# Nanobody changes against a Sorghum bicolor reverse transcriptase zinc-binding domain-containing protein

Target, possibly a single domain of this protein: MYHLFFICPFSQACWNFVGITWNLNLPHLGMIIDTRISFGNPVFMEVLITACRSIWCHRNNLIFDGKTCSLANWKAHFKHEFGLICIKSKPSRIDSLLLWLKSIS

Starting nanobody (the binder), numbered sequentially rather than by an antibody scheme: QVQLQESGGGLVQAGGSLRVSCAASGRTSSIELMAWFRQAPGKEREFLAAMHKDGRADYGDSVRGRFTISRDYAKNSVDLQLDGLRPEDTAVYYCAALAFENDYDNPGPSIYWGQGTQVTVSS

Predicted starting complex, target first:
């Protein structure tokens, strides 16, 4: 689990795309707190959860379906899943979520 | 841009069925998902179902087993079949689309909403 989300070079490229660089010298909870502060955008939790889910799905496709590792495919999957979060969110959250999503597009 | 037009709303008796349709026009190739919501007076907007570009469907918990989302390729529409209707299902039903526009004039993600169609279920 820790290797899957934080250490694997593919996962690190995914995090970099969404603007996250982990301080791997900290305990697990410290890593999350540090990164939330560095990220600075109130949509951090939506980004974190969606990226973790998309990494997990991508790695399952590699393991069980024999598909090749593709950062481009991961980015597309992430944007689609994050878009679903945007459309389902309360009106007060939608603008912030869309603005952030547009910034990485 | 994308324009959405809902249709198929109306009055139906409890236990009955109704089909609502959402036709998309404009830059429809940029649409990555279309979704149905509803809003009853004094209530928050509620997610019902989504149809993804790849054909995956997602459903809200409140409509489990009663509502079915489908795509009509001939009409370029996304339809919601409403079965087992109850007076509590009375609401304005809204269509929404998430589009990833990749042109120079309006790049990036956008959400488009329809005007809504009234569904009224009598007891």
């Amino acid at each position: 689990m820790y290797h899957l989300f934080f250490i694997c070079p593919f996962s690190q490229a995914c995090w970099n795309f969404v603007g996250i660089t982990w301080n791997l010298n900290l305990p697990h909870l410290g890593m999350i707190i540090d990164t939330r502060i560095s990220f600075g955008n109130p949509v951090f939790m939506e980004v974190l959860i969606t990226a973790c889910r998309s990494i997990w799905c991508h790695r399952n496709n590699l393991i069980f379906d024999g598909k090749t590792c593709s950062l481009a495919n991961w980015k597309a999957h992430f944007k689609h899943e994050f878009g679903l979060i945007c459309i389902k969110s309360k009106p007060s959250r939608i603008d912030s979520l869309l603005l952030w999503l547009k910034s990485i597009s | 841009q994308v324009q959405l037009q809902e249709s198929g709303g109306g009055l139906v008796q409890a236990g009955g069925s109704l089909r609502v349709s959402c036709a998309a026009s404009g830059r429809t190739s940029s649409i990555e998902l279309m979704a149905w919501f509803r809003q009853a007076p004094g209530k928050e907007r509620e997610f019902l179902a989504a149809m993804h570009k790849d054909g995956r469907a997602d459903y809200g918990d409140s409509v489990r087993g009663r509502f079915t989302i489908s795509r009509d390729y001939a009409k370029n529409s996304v339809d919601l079949q409403l079965d087992g209707l109850r007076p509590e299902d009375t609401a304005v039903y809204y269509c929404a689309a998430l589009a990833f526009e990749n042109d120079y004039d309006n790049p990036g993600p956008s959400i488009y909403w329809g005007q809504g169609t009234q569904v009224t279920v009598s007891s």

All structures and outcomes described here are model predictions, not experimental results.

## 1. E32Q + L33I

With E32Q + L33I, the binder is predicted to bind better than the starting design. In CDR1, E32 hydrogen-bonds to target H80 and lies against it, whereas the neutral Q32 only grazes it. The β-branched I33 keeps the contact L33 makes with target L84 but exchanges I87 for H80. Either the lost charge or the shifted packing could account for the gain. This design becomes the template, the best so far, on which further changes are made.

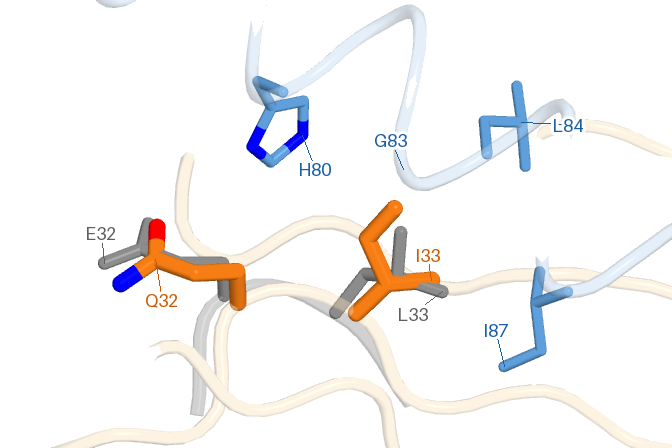
E32Q + L33I beside target H80, G83, L84 and I87, with old side chains gray, new ones orange and target residues blue. In every panel, a dashed line is a polar contact in that particular model; only those that persist from model to model count as bonds in the text.

## 2. P107D + I111F

P107D + I111F versus the template: much weaker predicted binding. In the template's CDR3, P107 brushes target K102, and I111 sits against a hydrophobic patch formed by target C86, I87 and L98. The variant cannot be placed reliably on the target, so its contacts are unknown. Both changes are discarded.

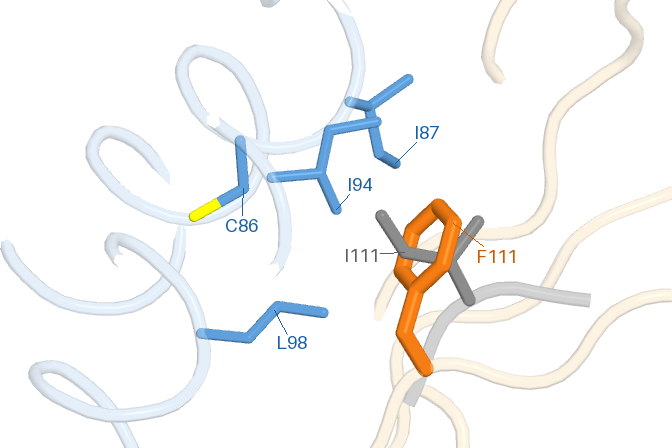
I111F with target C86, I87, I94 and L98.

## 3. P107E

Next to the template, the P107E variant is predicted to bind worse. Glutamate could in principle pair with target K102, but E107 makes no persistent contact, losing even the light touch of proline. Proline may matter mainly by restraining the CDR3 backbone, and it is retained.

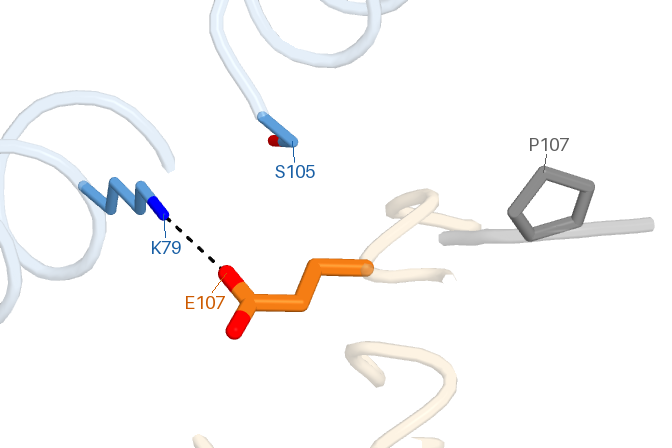
P107E with target K79 and S105, the old binder superimposed on the new pose.

## 4. A35P + D58I

Per the model, binding after A35P + D58I moves sharply downward. Binder A35 (CDR1) and D58 (CDR2) lie just within reach of target I87 and L84, respectively. No dependable pose emerges for the variant. Proline removes a backbone hydrogen-bond donor and might distort the nanobody's β-sheet, but neither change is tested alone. The template stands.

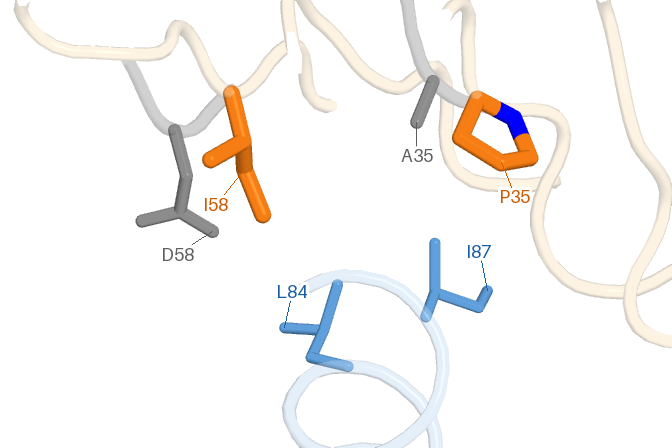
A35P + D58I near target L84 and I87.

## 5. F100Y + G108I

Following F100Y + G108I, predicted binding is greatly reduced. In the template's CDR3, F100 rests on target K79 and L101, while G108 skims K102. The variant's position on the target is uncertain. A hydroxyl added to the ring or a bulky replacement for the flexible glycine could be responsible, and neither is kept.

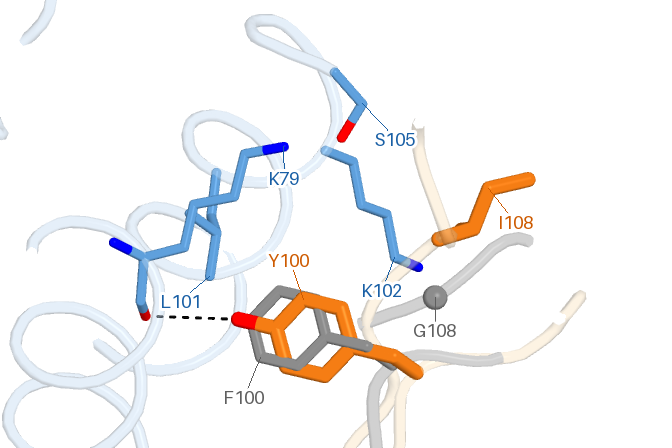
F100Y + G108I with target K79, L101, K102 and S105.

## 6. R56Y + A97P

If R56Y + A97P is introduced, the binder is expected to bind far worse. R56 in CDR2 forms a salt bridge with target E81, which tyrosine cannot reproduce. A97, at the base of CDR3, lightly touches target I87, and proline there may strain the backbone. With no trustworthy pose, the cause stays unresolved. The template is unchanged.

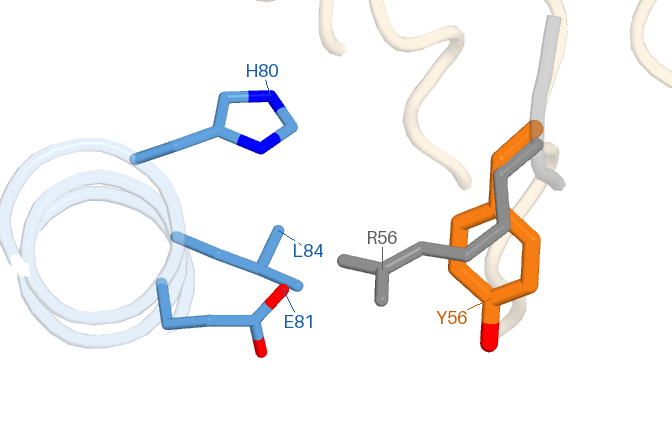
R56Y with target H80, E81 and L84.

## 7. I33Y + H52K

I33Y + H52K versus the template: much weaker modelled binding. Binder I33 and H52 (CDR2) both lie against target H80 and L84, and H52 also hydrogen-bonds to H80. The model finds no convincing placement for the variant. A larger ring and a long, charged side chain may fit this shared surface poorly, so I33 and H52 remain.

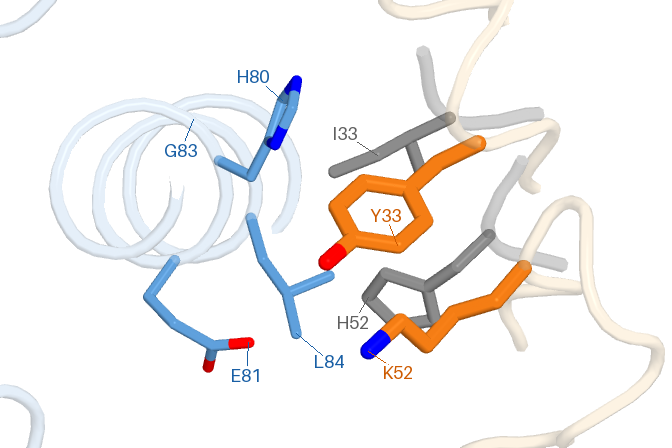
I33Y + H52K with target H80, E81, G83 and L84.

## 8. I111V

Next to the template, the I111V variant binds worse in the prediction. Binder I111 spans target C86, I87 and L98, whereas valine, one carbon smaller, reaches only L98. The patch appears to need the full reach of isoleucine, which stays.

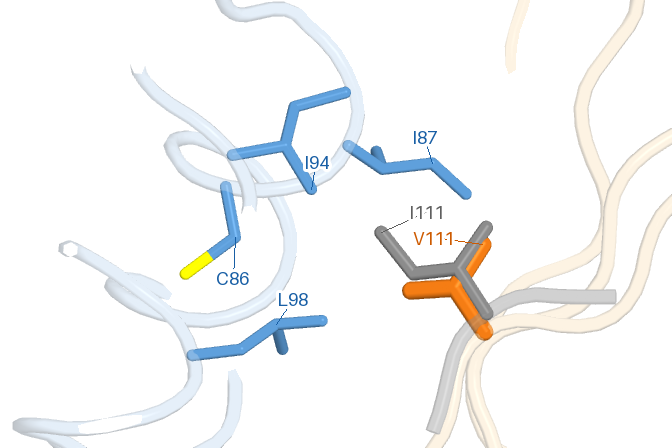
I111V with target C86, I87, I94 and L98.

## 9. G108D + I111L

Per the model, binding after G108D + I111L falls steeply. The changes place an acid where glycine grazes target K102 and alter the branching of the side chain covering target C86, I87 and L98. No reliable pose results, so the loss cannot be assigned to either. Both are dropped.

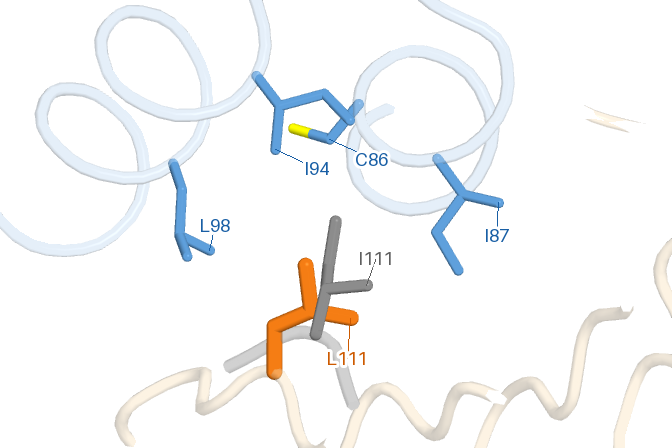
I111L with target C86, I87, I94 and L98.

## 10. L98F

Following L98F, predicted binding is enhanced. Binder L98, in CDR3, lies over target G83. Phenylalanine keeps that contact and extends to target L101. Glycine has no side chain and leaves room on the helix surface, which the broad ring probably fills more completely. This design becomes the template.

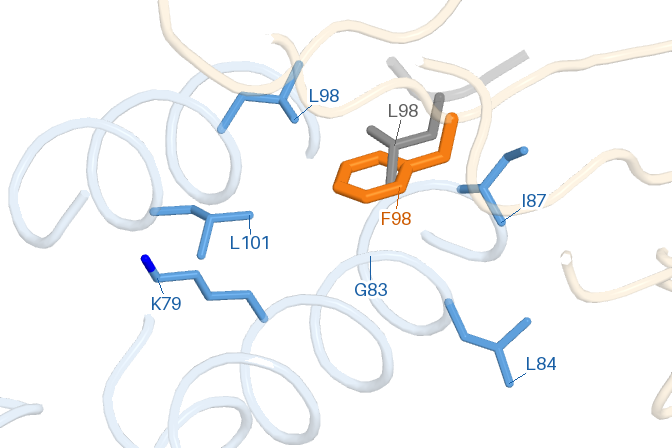
Binder L98F with target K79, G83, L84, I87, L98 and L101.

## 11. Q32D + I111F

With Q32D + I111F, the binder is expected to bind far worse. D32 hydrogen-bonds to and presses against target H80, which Q32 only brushes. F111 keeps target I87 and reaches I94 but gives up C86 and L98. Packing around target I87 also rearranges: binder I33, F47 and F98 gain contact with it, while A96 loses contact. The ring may be shifting the binder on this patch. Neither change is retained.

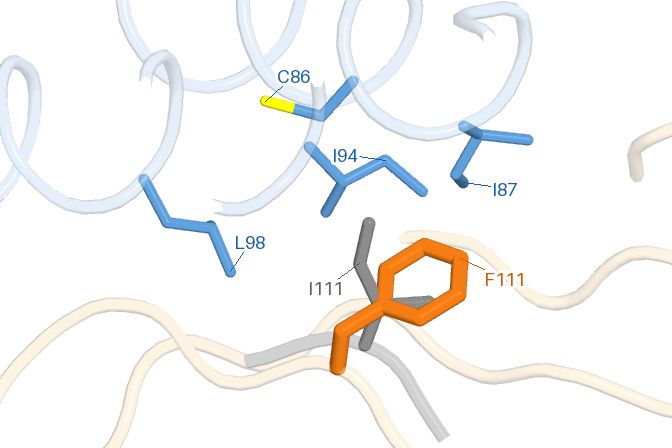
I111F among target C86, I87, I94 and L98.

## 12. Q32D

Q32D versus the template: weaker predicted binding. D32 again adds a hydrogen bond and closer packing with target H80, so the contacts do not explain the loss. Negative charge may be unfavorable here, given that the adjacent target residue is E81. The milder drop than in design 11 suggests that I111F adds its own penalty there. Q32 stays.

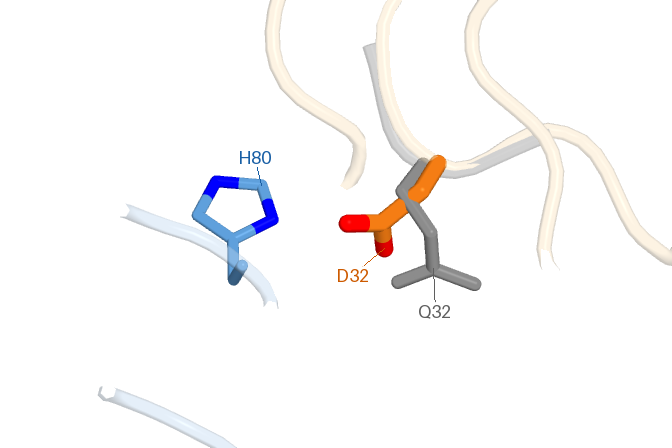
Q32D beside target H80.

## 13. F98L + G108R

Next to the template, the F98L + G108R variant is predicted to bind far worse. F98L removes the ring that covers target G83 and L101, while G108R puts a large cation at a position with no lasting target contact. The pose becomes uncertain. Since this sequence differs from design 1 only by G108R, arginine likely contributes beyond the cost of the reversion. The template stands.

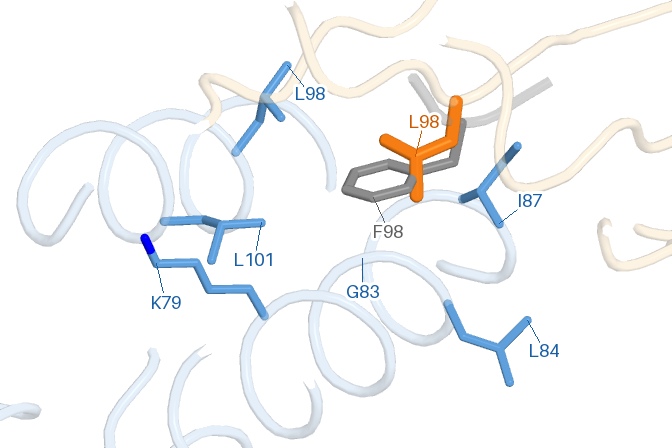
Binder F98L with target K79, G83, L84, I87, L98 and L101.

## 14. I33T + G108R

Per the model, binding after I33T + G108R drops sharply. Binder I33 covers target H80, G83 and L84 in this template, whereas the smaller, polar T33 merely skims H80 and I87. R108 brings its positive charge close to target K102. Binder H52 loses its hydrogen bond to H80, and contact with target I87 passes from binder A96 to F98. Lost packing and charge repulsion may both contribute, and both changes are discarded.

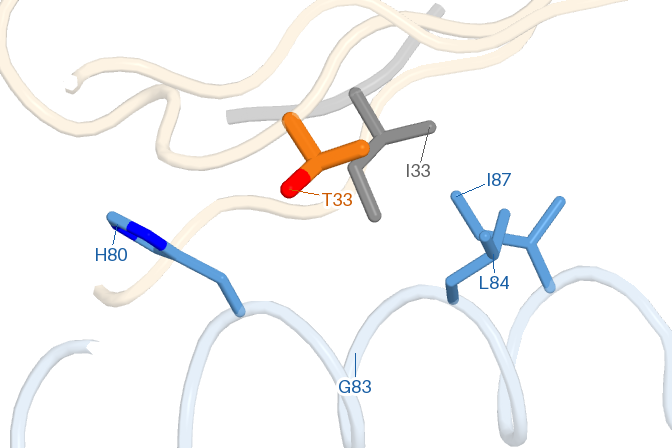
I33T with target H80, G83, L84 and I87.

## 15. E101D + S110K

Following E101D + S110K, modelled binding is enhanced. Neither CDR3 position holds a stable target contact before or after. The gains lie elsewhere: binder Q32 hydrogen-bonds to target H80, binder F98 reaches target L98, and the backbone of binder P107 hydrogen-bonds to target K102. The pair may act indirectly by adjusting the loop's conformation, although their individual roles are unknown. This design becomes the template.

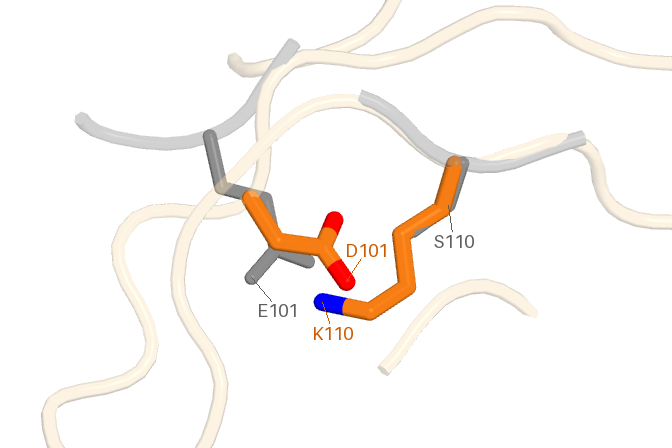
E101D + S110K, with no target residue close enough to be drawn.

## 16. Q32T + I33L

If Q32T + I33L is introduced, the binder is predicted to bind worse. The shorter T32 loses glutamine's hydrogen bond to target H80 and only grazes it. L33, the starting residue, keeps target L84 but trades H80 for I87, and binder F98 loses target L98. Both changes loosen contact with H80, which may explain the decline. Neither is kept.

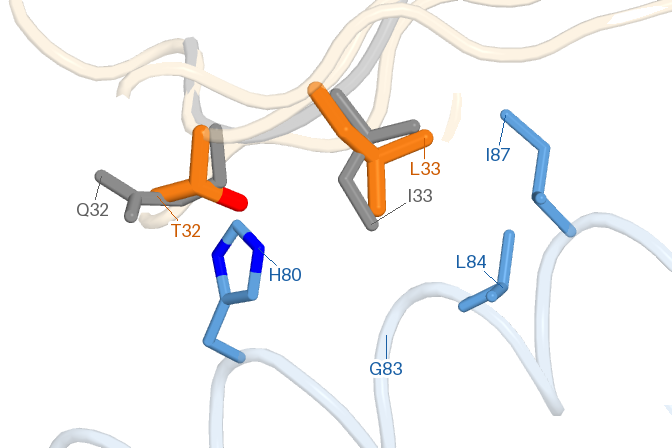
Q32T + I33L with target H80, G83, L84 and I87.

## Final design and target preferences

Design 15 is the best overall, carrying E32Q + L33I + L98F + E101D + S110K. It is predicted to bind far better than the starting nanobody, with a confidently modelled interface.

Final sequence: QVQLQESGGGLVQAGGSLRVSCAASGRTSSIQIMAWFRQAPGKEREFLAAMHKDGRADYGDSVRGRFTISRDYAKNSVDLQLDGLRPEDTAVYYCAAFAFDNDYDNPGPKIYWGQGTQVTVSS

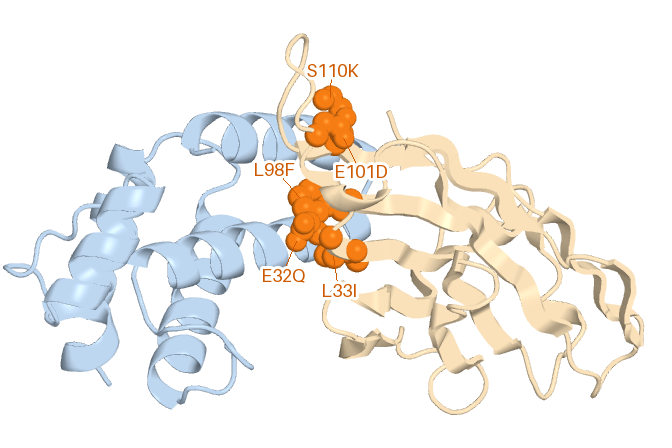
The final complex, with the target pale blue, the binder pale orange and side chains that differ from the start as orange spheres.

The predictions favor close hydrophobic coverage of the target's helices. An aromatic ring suits binder position 98, over target G83, L98 and L101. Isoleucine suits position 111, against target C86, I87, I94 and L98, where valine appears too small and phenylalanine seems to fit poorly. The best design also has I33 on target H80 and L84, F100 on K79 and L101, and P109 on L98, L101 and K102. Binder F37 and A96 meet target I87, and F47 meets K88.

Polar contacts complete the modelled interface. Binder Q32 and H52 hydrogen-bond to target H80, R56 pairs with E81, and N106 and the P107 backbone engage K102. At position 32, the predictions favor neutral glutamine over aspartate, and the D101 and K110 pair helps without contacting the target.

They disfavor acids at binder position 107, replacement of G108 (especially by arginine, near target K102) and new prolines at 35 or 97, although the evidence for 108, 35 and 97 comes from paired changes.